The target was a DUF982 domain-containing protein from Rhizobiaceae.

Target sequence: MNNPWSKPVVVLIGEPPVETTVETTQAAAWAMIEDWPVEDGPLIDRALIVCAEVDGGKRKPEDARAAFVAAAEEAGVLVSA

Starting nanobody, numbered sequentially: QVQLQESGGGLVQPGGSLRLSCAASGDVSSIFGVGWYRQSPGKQRELVATIFIKGRAAHVYSVKGRFTISRENAKNAWYLQMNSLKPEDTGVYYCHALTKREENSWGQGTQVTVSS

The two are predicted to dock like this:
């Protein structure tokens, strides 16, 4: 379930902000739960649902990657995708 | 390892309510979220709601406003309150633990039957 994505995503998160490389669905969920600069938004909400669906075997890990990138853009923290 | 036990299923009439419980044992400190899934006859399991350790919950559209996922931090227990039940909600309901380790943590399921 926690297979690495084919392309990592780099986000600037945490306190203080640091560049963090995210390679898996579980790492993406942790980043959004623990280190995200905003608590709410339609795209982070969707990304959390997709991460849960991937963990449960319902979606492909690359679907979580795409949803995470969108949430990172929403939060203004995307460095590279 | 994490073990999960669902309970609270049963037979109800349309419009009725049920509250499902998910109790965790074992390496419960590894759990950072729980999802409730249902498996309707002849279909694959589908996510209906999820909740993470900081209380952030999300529900899929088909149950939004009718189902509410919650957790009880002190007891390693999670709940799914199901209101306004419909025949299409019939199925086996499973809880699934999202853990820090790569493991497949599912309960054995609890049957919910909504029948007039």
């Amino acid at each position: 379930m926690n297979n690495p994505w084919s392309k990592p995503v780099v986000v600037l998160i945490g306190e203080p902000p640091v560049e963090t490389t995210v390679e898996t669905t579980q790492a993406a969920a942790w980043a959004m739960i623990e280190d995200w600069p905003v608590e709410d938004g339609p795209l982070i909400d969707r990304a959390l649902i997709v991460c849960a669906e991937v963990d449960g075997g319902k979606r492909k890990p690359e679907d979580a990657r795409a949803a995470f990138v969108a949430a990172a853009e929403e939060a203004g923290v995307l460095v590279s995708a | 390892q994490v073990q999960l036990q669902e309970s609270g299923g049963g037979l109800v009439q349309p419009g009725g309510s049920l509250r499902l419980s998910c109790a965790a044992s074992g390496d419960v400190s590894s759990i950072f979220g729980v999802g409730w899934y249902r498996q309707s006859p002849g279909k694959q399991r589908e996510l209906v709601a999820t909740i993470f350790i900081k209380g952030r919950a999300a529900h899929v559209y088909s149950v939004k406003g009718r189902f509410t996922i919650s957790r009880e931090n002190a007891k390693n227990a999670w709940y799914l309150q199901m209101n306004s039940l419909k025949p299409e909600d019939t199925g086996v309901y499973y809880c699934h633990a999202l853990t820090k380790r790569e493991e497949n943590s599912w309960g054995q399921g609890t049957q919910v039957t909504v029948s007039s």

All structures and changes in binding were predicted computationally, and none was confirmed by measurement.

H96→W + A97→G + E102→D, all in the binder's CDR3, reduced predicted binding. H96 had rested against target D55, A97 had grazed that residue, and E102 had lain against target N2. The variant could not be placed reliably on the target, and no single mutation could be blamed. The starting design remained the current lead.

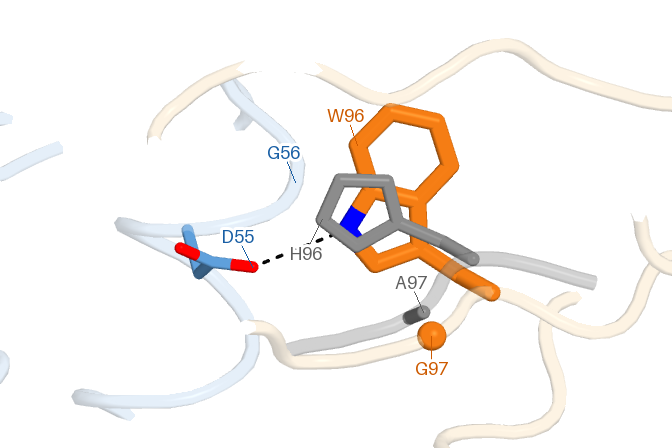
H96→W + A97→G near target D55 and G56, with old side chains gray, new ones orange and target residues blue. Here and below, any dashes link polar atoms that lie close in one sampled model; the discussion ignores those that don't recur across predictions.

F52→H in CDR2 was predicted to be severely damaging. The phenyl ring had covered target I33 and L48, whereas the variant had no dependable binding geometry. Histidine, smaller and more polar, probably suited this hydrophobic patch poorly.

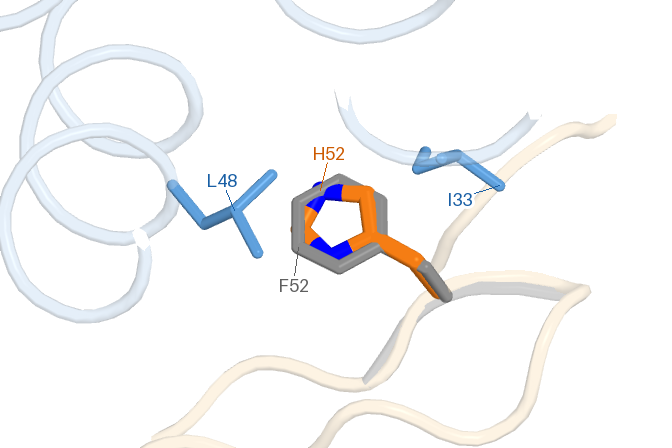
F52→H overlaid on the current lead's pose, with target I33 and L48.

I53→Q + A58→Y + E102→W ranked far lower. The CDR2 residues I53 and A58 had contacted target W30 and I49, respectively, and E102 had met target N2. Added polarity at 53 or bulk at the other sites might have interfered, but the modelled complex was too uncertain to tell.

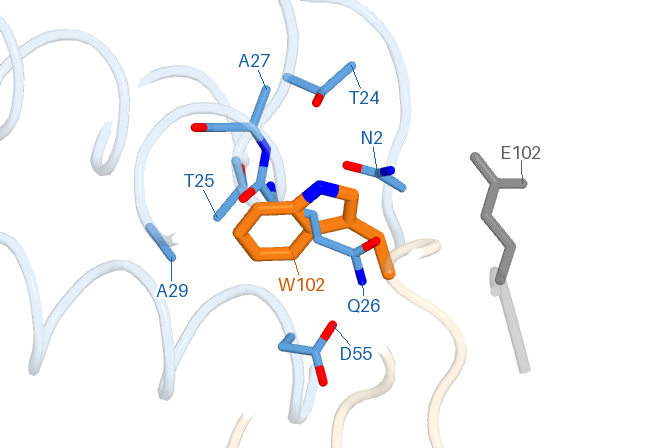
E102→W overlaid on the current lead's pose, near target N2, T24 and Q26.

With I53→K + R56→A + L98→E, predicted binding was greatly reduced. R56 in CDR2 had formed a salt bridge with target D45, hydrogen-bonded to the E39 backbone and leaned on L48. L98 in CDR3 had touched target A52 and D55, so glutamate there risked charge repulsion. No reliable pose emerged, and these effects could not be separated from that of placing lysine at 53.

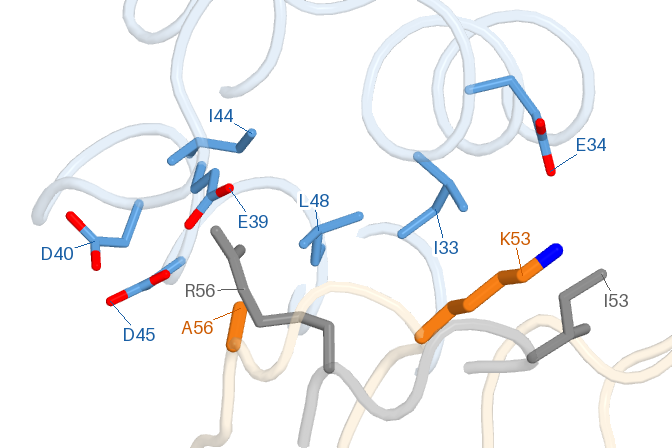
R56→A + I53→K near target I33, E34, E39, D45 and L48.

A58→L improved predicted binding and gave the new current lead. Alanine had reached only target I49, while leucine spanned D45, L48 and I49, probably covering that helix more fully. Elsewhere, framework E46 gained a salt bridge with target K58, and framework L47 met target A52. These gains apparently outweighed the loss of contacts between binder I53 and target W30, and between binder K54 and target I33 and E34.

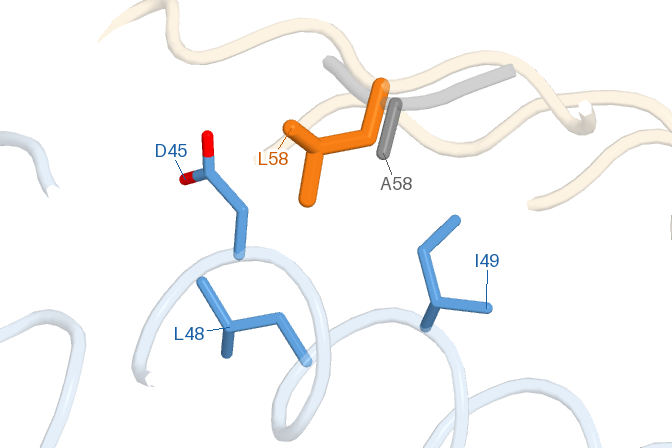
A58→L beside target D45, L48 and I49.

R56→I + T99→V + R101→K was computed to be highly unfavorable. Isoleucine could not reproduce the polar bonds of R56. In CDR3, T99 had bonded through its backbone to target Q26, which R101 only brushed. Losing R56 was a plausible cause, although the variant gave no trustworthy structure to examine.

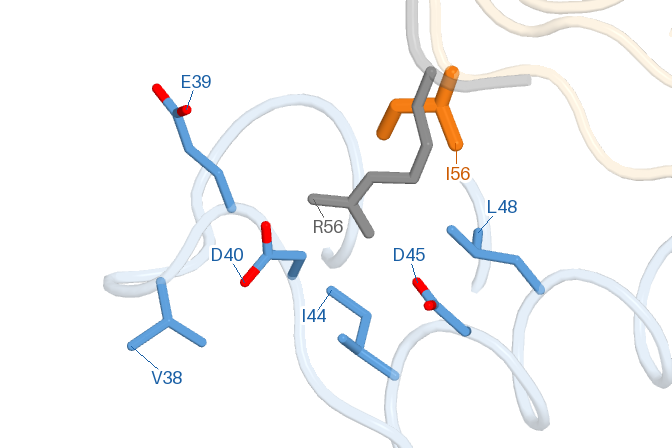
R56→I near target E39, D45 and L48.

R101→N ranked lower than the current lead. Arginine and asparagine both made only marginal contact with target Q26, so the contacts did not explain the decline.

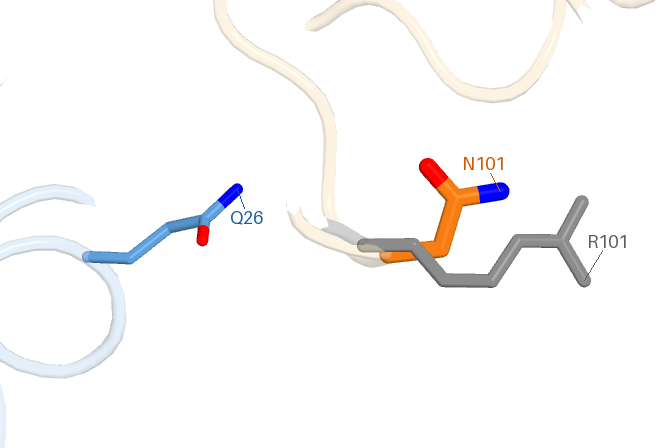
R101→N beside target Q26.

R101→M left predicted binding essentially unchanged. The glancing contact with target Q26 became a hydrogen bond from the methionine backbone, with no evident benefit. A positive charge thus seemed dispensable here, and the mutation was not carried forward.

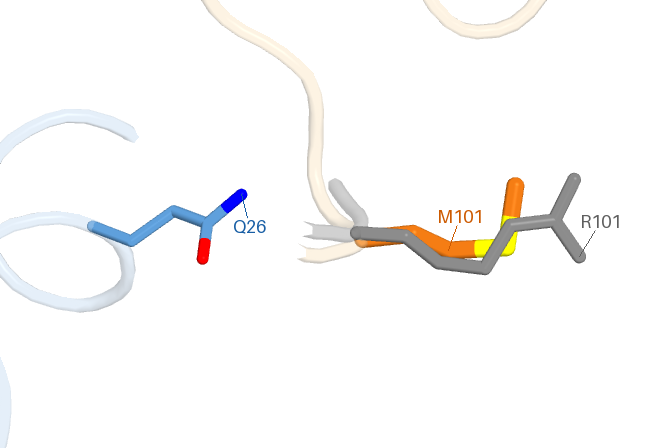
R101→M beside target Q26.

E102→G sharply reduced predicted binding. Glutamate had lain against target N2 and hydrogen-bonded to it, whereas glycine merely skimmed target Q26. Binder T99 also lost its bond to target Q26, and binder E46 its salt bridge, although K54 and H96 gained packing contacts. Glycine may have both removed an anchor and loosened CDR3.

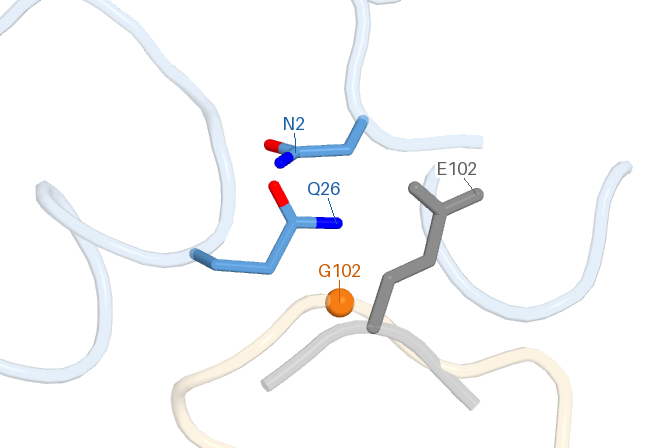
E102→G near target N2 and Q26.

R56→A alone was predicted to be very damaging. Truncation removed the side chain that had engaged target E39, D45 and L48, and the binder's position became uncertain. This suggested that the acidic region where the target's loop met its helix called for a long, positively charged partner.

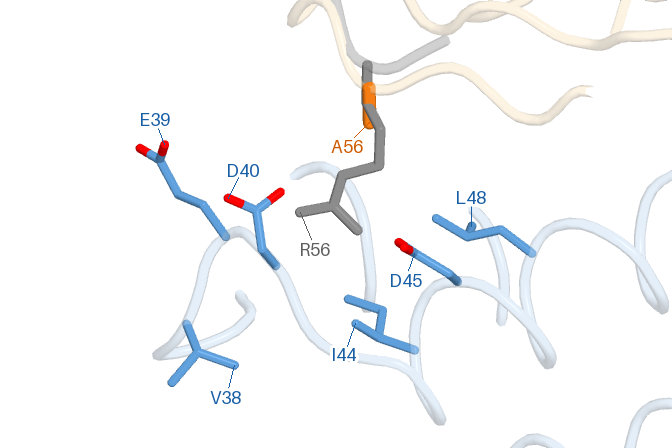
R56→A overlaid on the current lead's pose, with target E39, D45 and L48.

L58→S ranked much lower and yielded no well-defined complex. Small, polar serine presumably could not replace leucine's packing across target D45, L48 and I49.

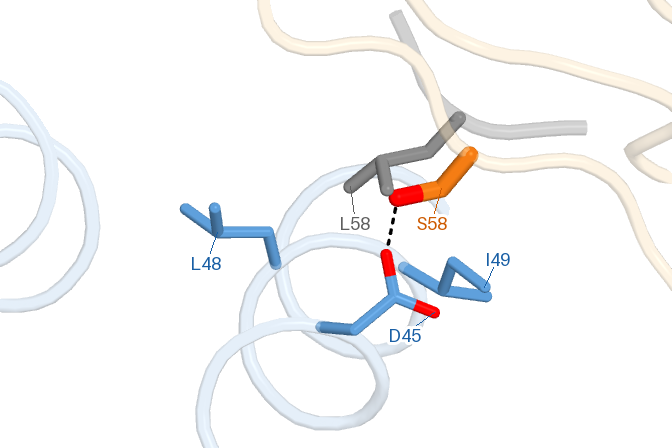
L58→S beside target D45, L48 and I49.

L98→R was predicted to be advantageous and joined L58 in the current lead. Leucine had been touching target M1 and D55, and arginine instead formed a salt bridge with D55, probably a better match for its carboxylate. Binder R56, H96 and E102 also gained contacts with target D40, D55 and Q26, respectively.

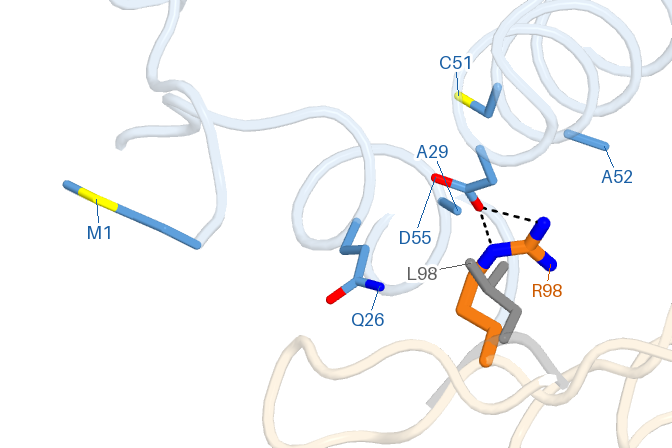
L98→R near target M1, Q26, A52 and D55.

F52→Y was predicted to be tolerated, but offered no clear gain and was not adopted. Tyrosine covered target I33 and L48 as phenylalanine had, consistent with the shared ring doing the work. Binder E102 gained a hydrogen bond to target T24, while R56 lost contact with target D40.

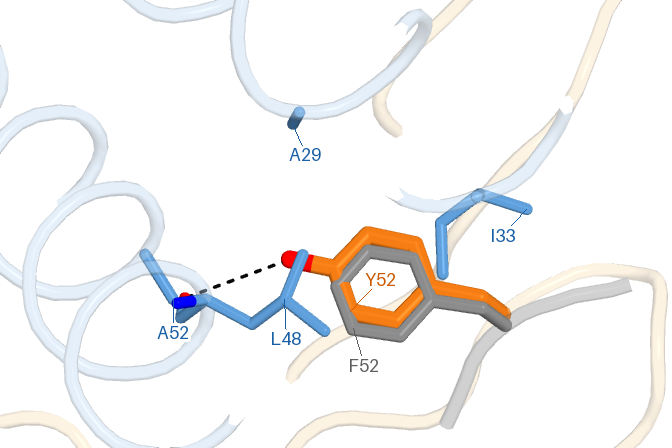
F52→Y among target A29, I33, L48 and A52.

G33→N + F52→Y + N104→S greatly improved predicted binding, and all three mutations entered the current lead. Y52 kept the ring contacts and now hydrogen-bonded to the backbone of target L48. In CDR1, N33 lightly touched target D55, where glycine had lacked a consistent partner; in CDR3, S104 gave up asparagine's faint contacts with target Q26 and D55. Binder F32, I53 and R56 closed around target I33, although K54 lost a bond to its backbone and R56 left target D40. Since tyrosine alone had been neutral, one or both of the other mutations evidently mattered, perhaps by adjusting the loops.

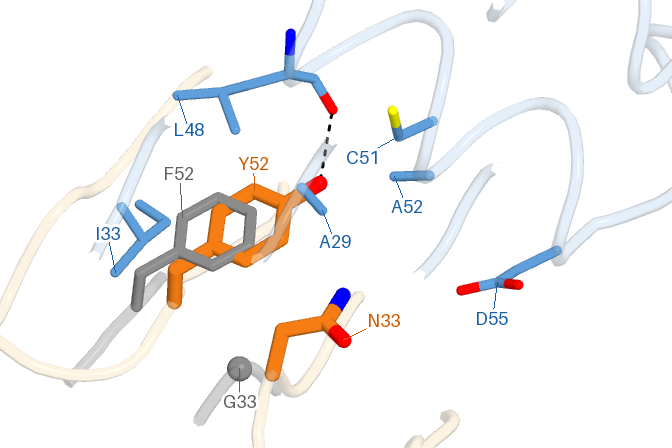
F52→Y + G33→N near target I33, L48, A52 and D55.

L58→I was computed to be strongly unfavorable. Isoleucine retained target L48 and I49 but no longer reached D45. Framework Y37 and T50 lost packing against target A52, and I53 against target I33, though K54 gained contacts with target I33 and E34. Hydrophobicity alone seemed insufficient: branching nearer the backbone may have changed how the binder sat on the helix.

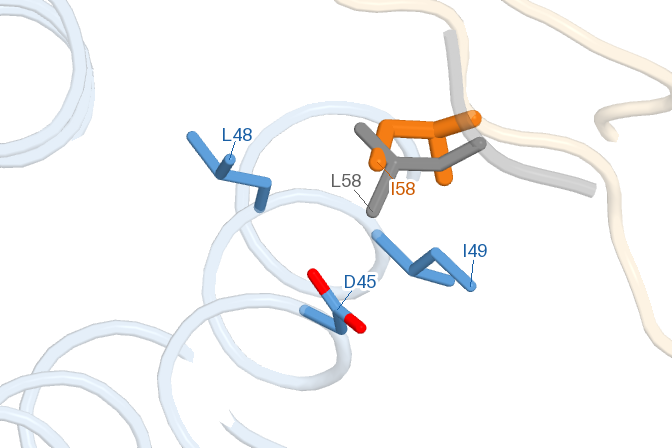
L58→I beside target D45, L48 and I49.

F32→S + Y52→S + T99→I ranked far below the current lead. F32 in CDR1 had covered target A29, W30 and I33, but serine kept only W30. S52 retained target I33 while losing L48, and I99 traded the backbone bond to target Q26 for a slight touch on W30. Neighboring contacts also shifted, and binder K54 lost its salt bridge with target E34. Removing two aromatic rings probably hollowed out the interface, although the individual effects were not isolated.

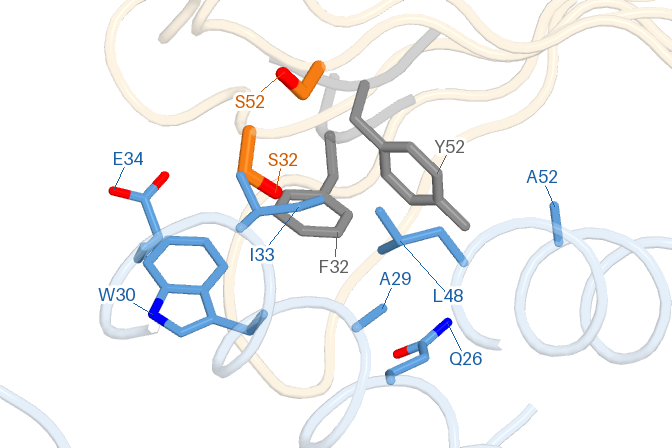
F32→S + Y52→S near target A29, W30, I33 and L48.

After Y52→R, predicted binding was greatly reduced, and no credible arrangement of the complex was found. Tyrosine had covered target I33 and L48 and bonded to the L48 backbone. A flexible, charged side chain was probably a poor substitute on this nonpolar surface.

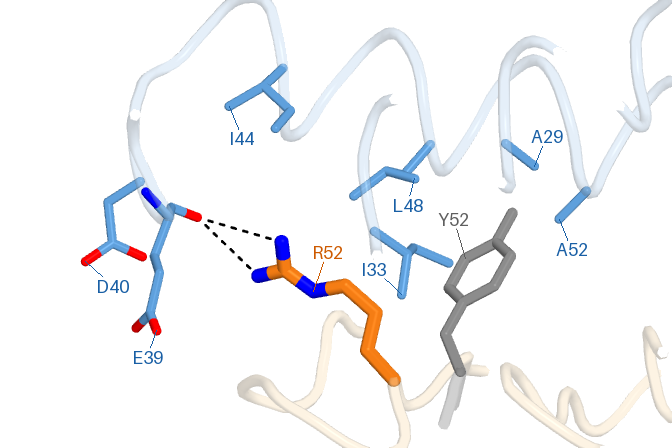
Y52→R near target I33, E39, D40 and L48.

With R56→K, predicted binding was about unchanged. Lysine preserved the packing against target I33 and L48, the bond to the E39 backbone and the salt bridge with D45, and added another with D40. Reach and positive charge apparently mattered more than arginine itself. The current lead kept R56.

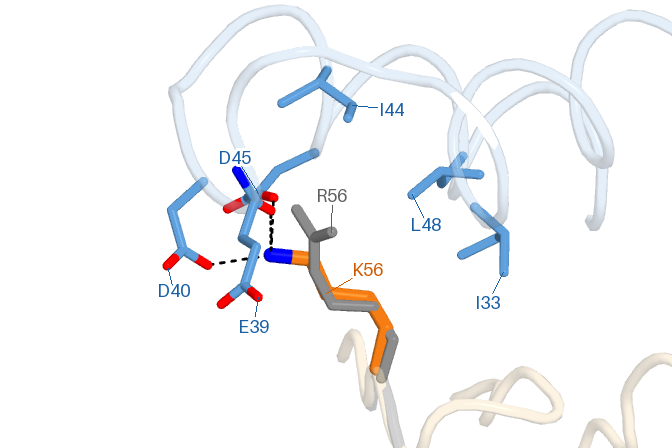
R56→K among target I33, E39, D40, D45 and L48.

The best design carried G33→N + F52→Y + A58→L + L98→R + N104→S. It ranked far higher than the starting nanobody, and its interface was predicted with confidence.

Final sequence: QVQLQESGGGLVQPGGSLRLSCAASGDVSSIFNVGWYRQSPGKQRELVATIYIKGRALHVYSVKGRFTISRENAKNAWYLQMNSLKPEDTGVYYCHARTKREESSWGQGTQVTVSS

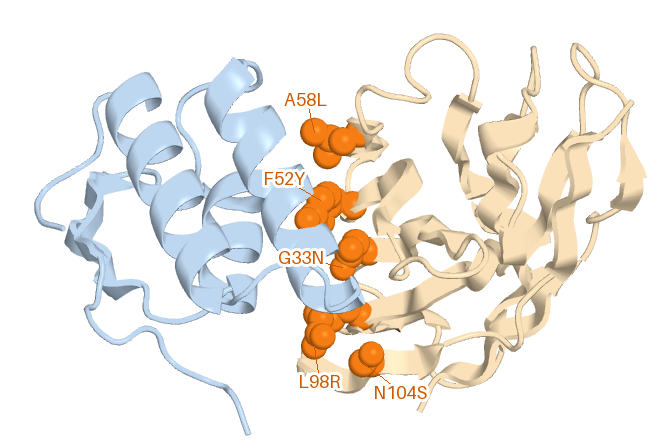
The whole final complex, with the target pale blue, the binder pale orange and side chains that differ from the start as orange spheres.

Overall, the predictions favored a hydrophobic center bordered by complementary charges. At the center, they preferred phenylalanine or tyrosine at binder position 52 against target I33 and L48, with tyrosine accompanied by binder N33 and S104 ranking highest. Position 58 did best with leucine, reaching target D45, L48 and I49. Binder F32 covered target A29, W30 and I33, and framework Y37, L47 and T50 surrounded target A52, though none of these binder residues was tested alone.

Around that center, the predictions favored arginine or lysine at binder position 56 for target D45 and the E39 backbone, arginine at 98 for target D55, and retention of glutamate at 102 near target Q26. They argued against histidine or arginine at 52, alanine at 56, small residues or isoleucine at 58, asparagine at 101 and glycine at 102.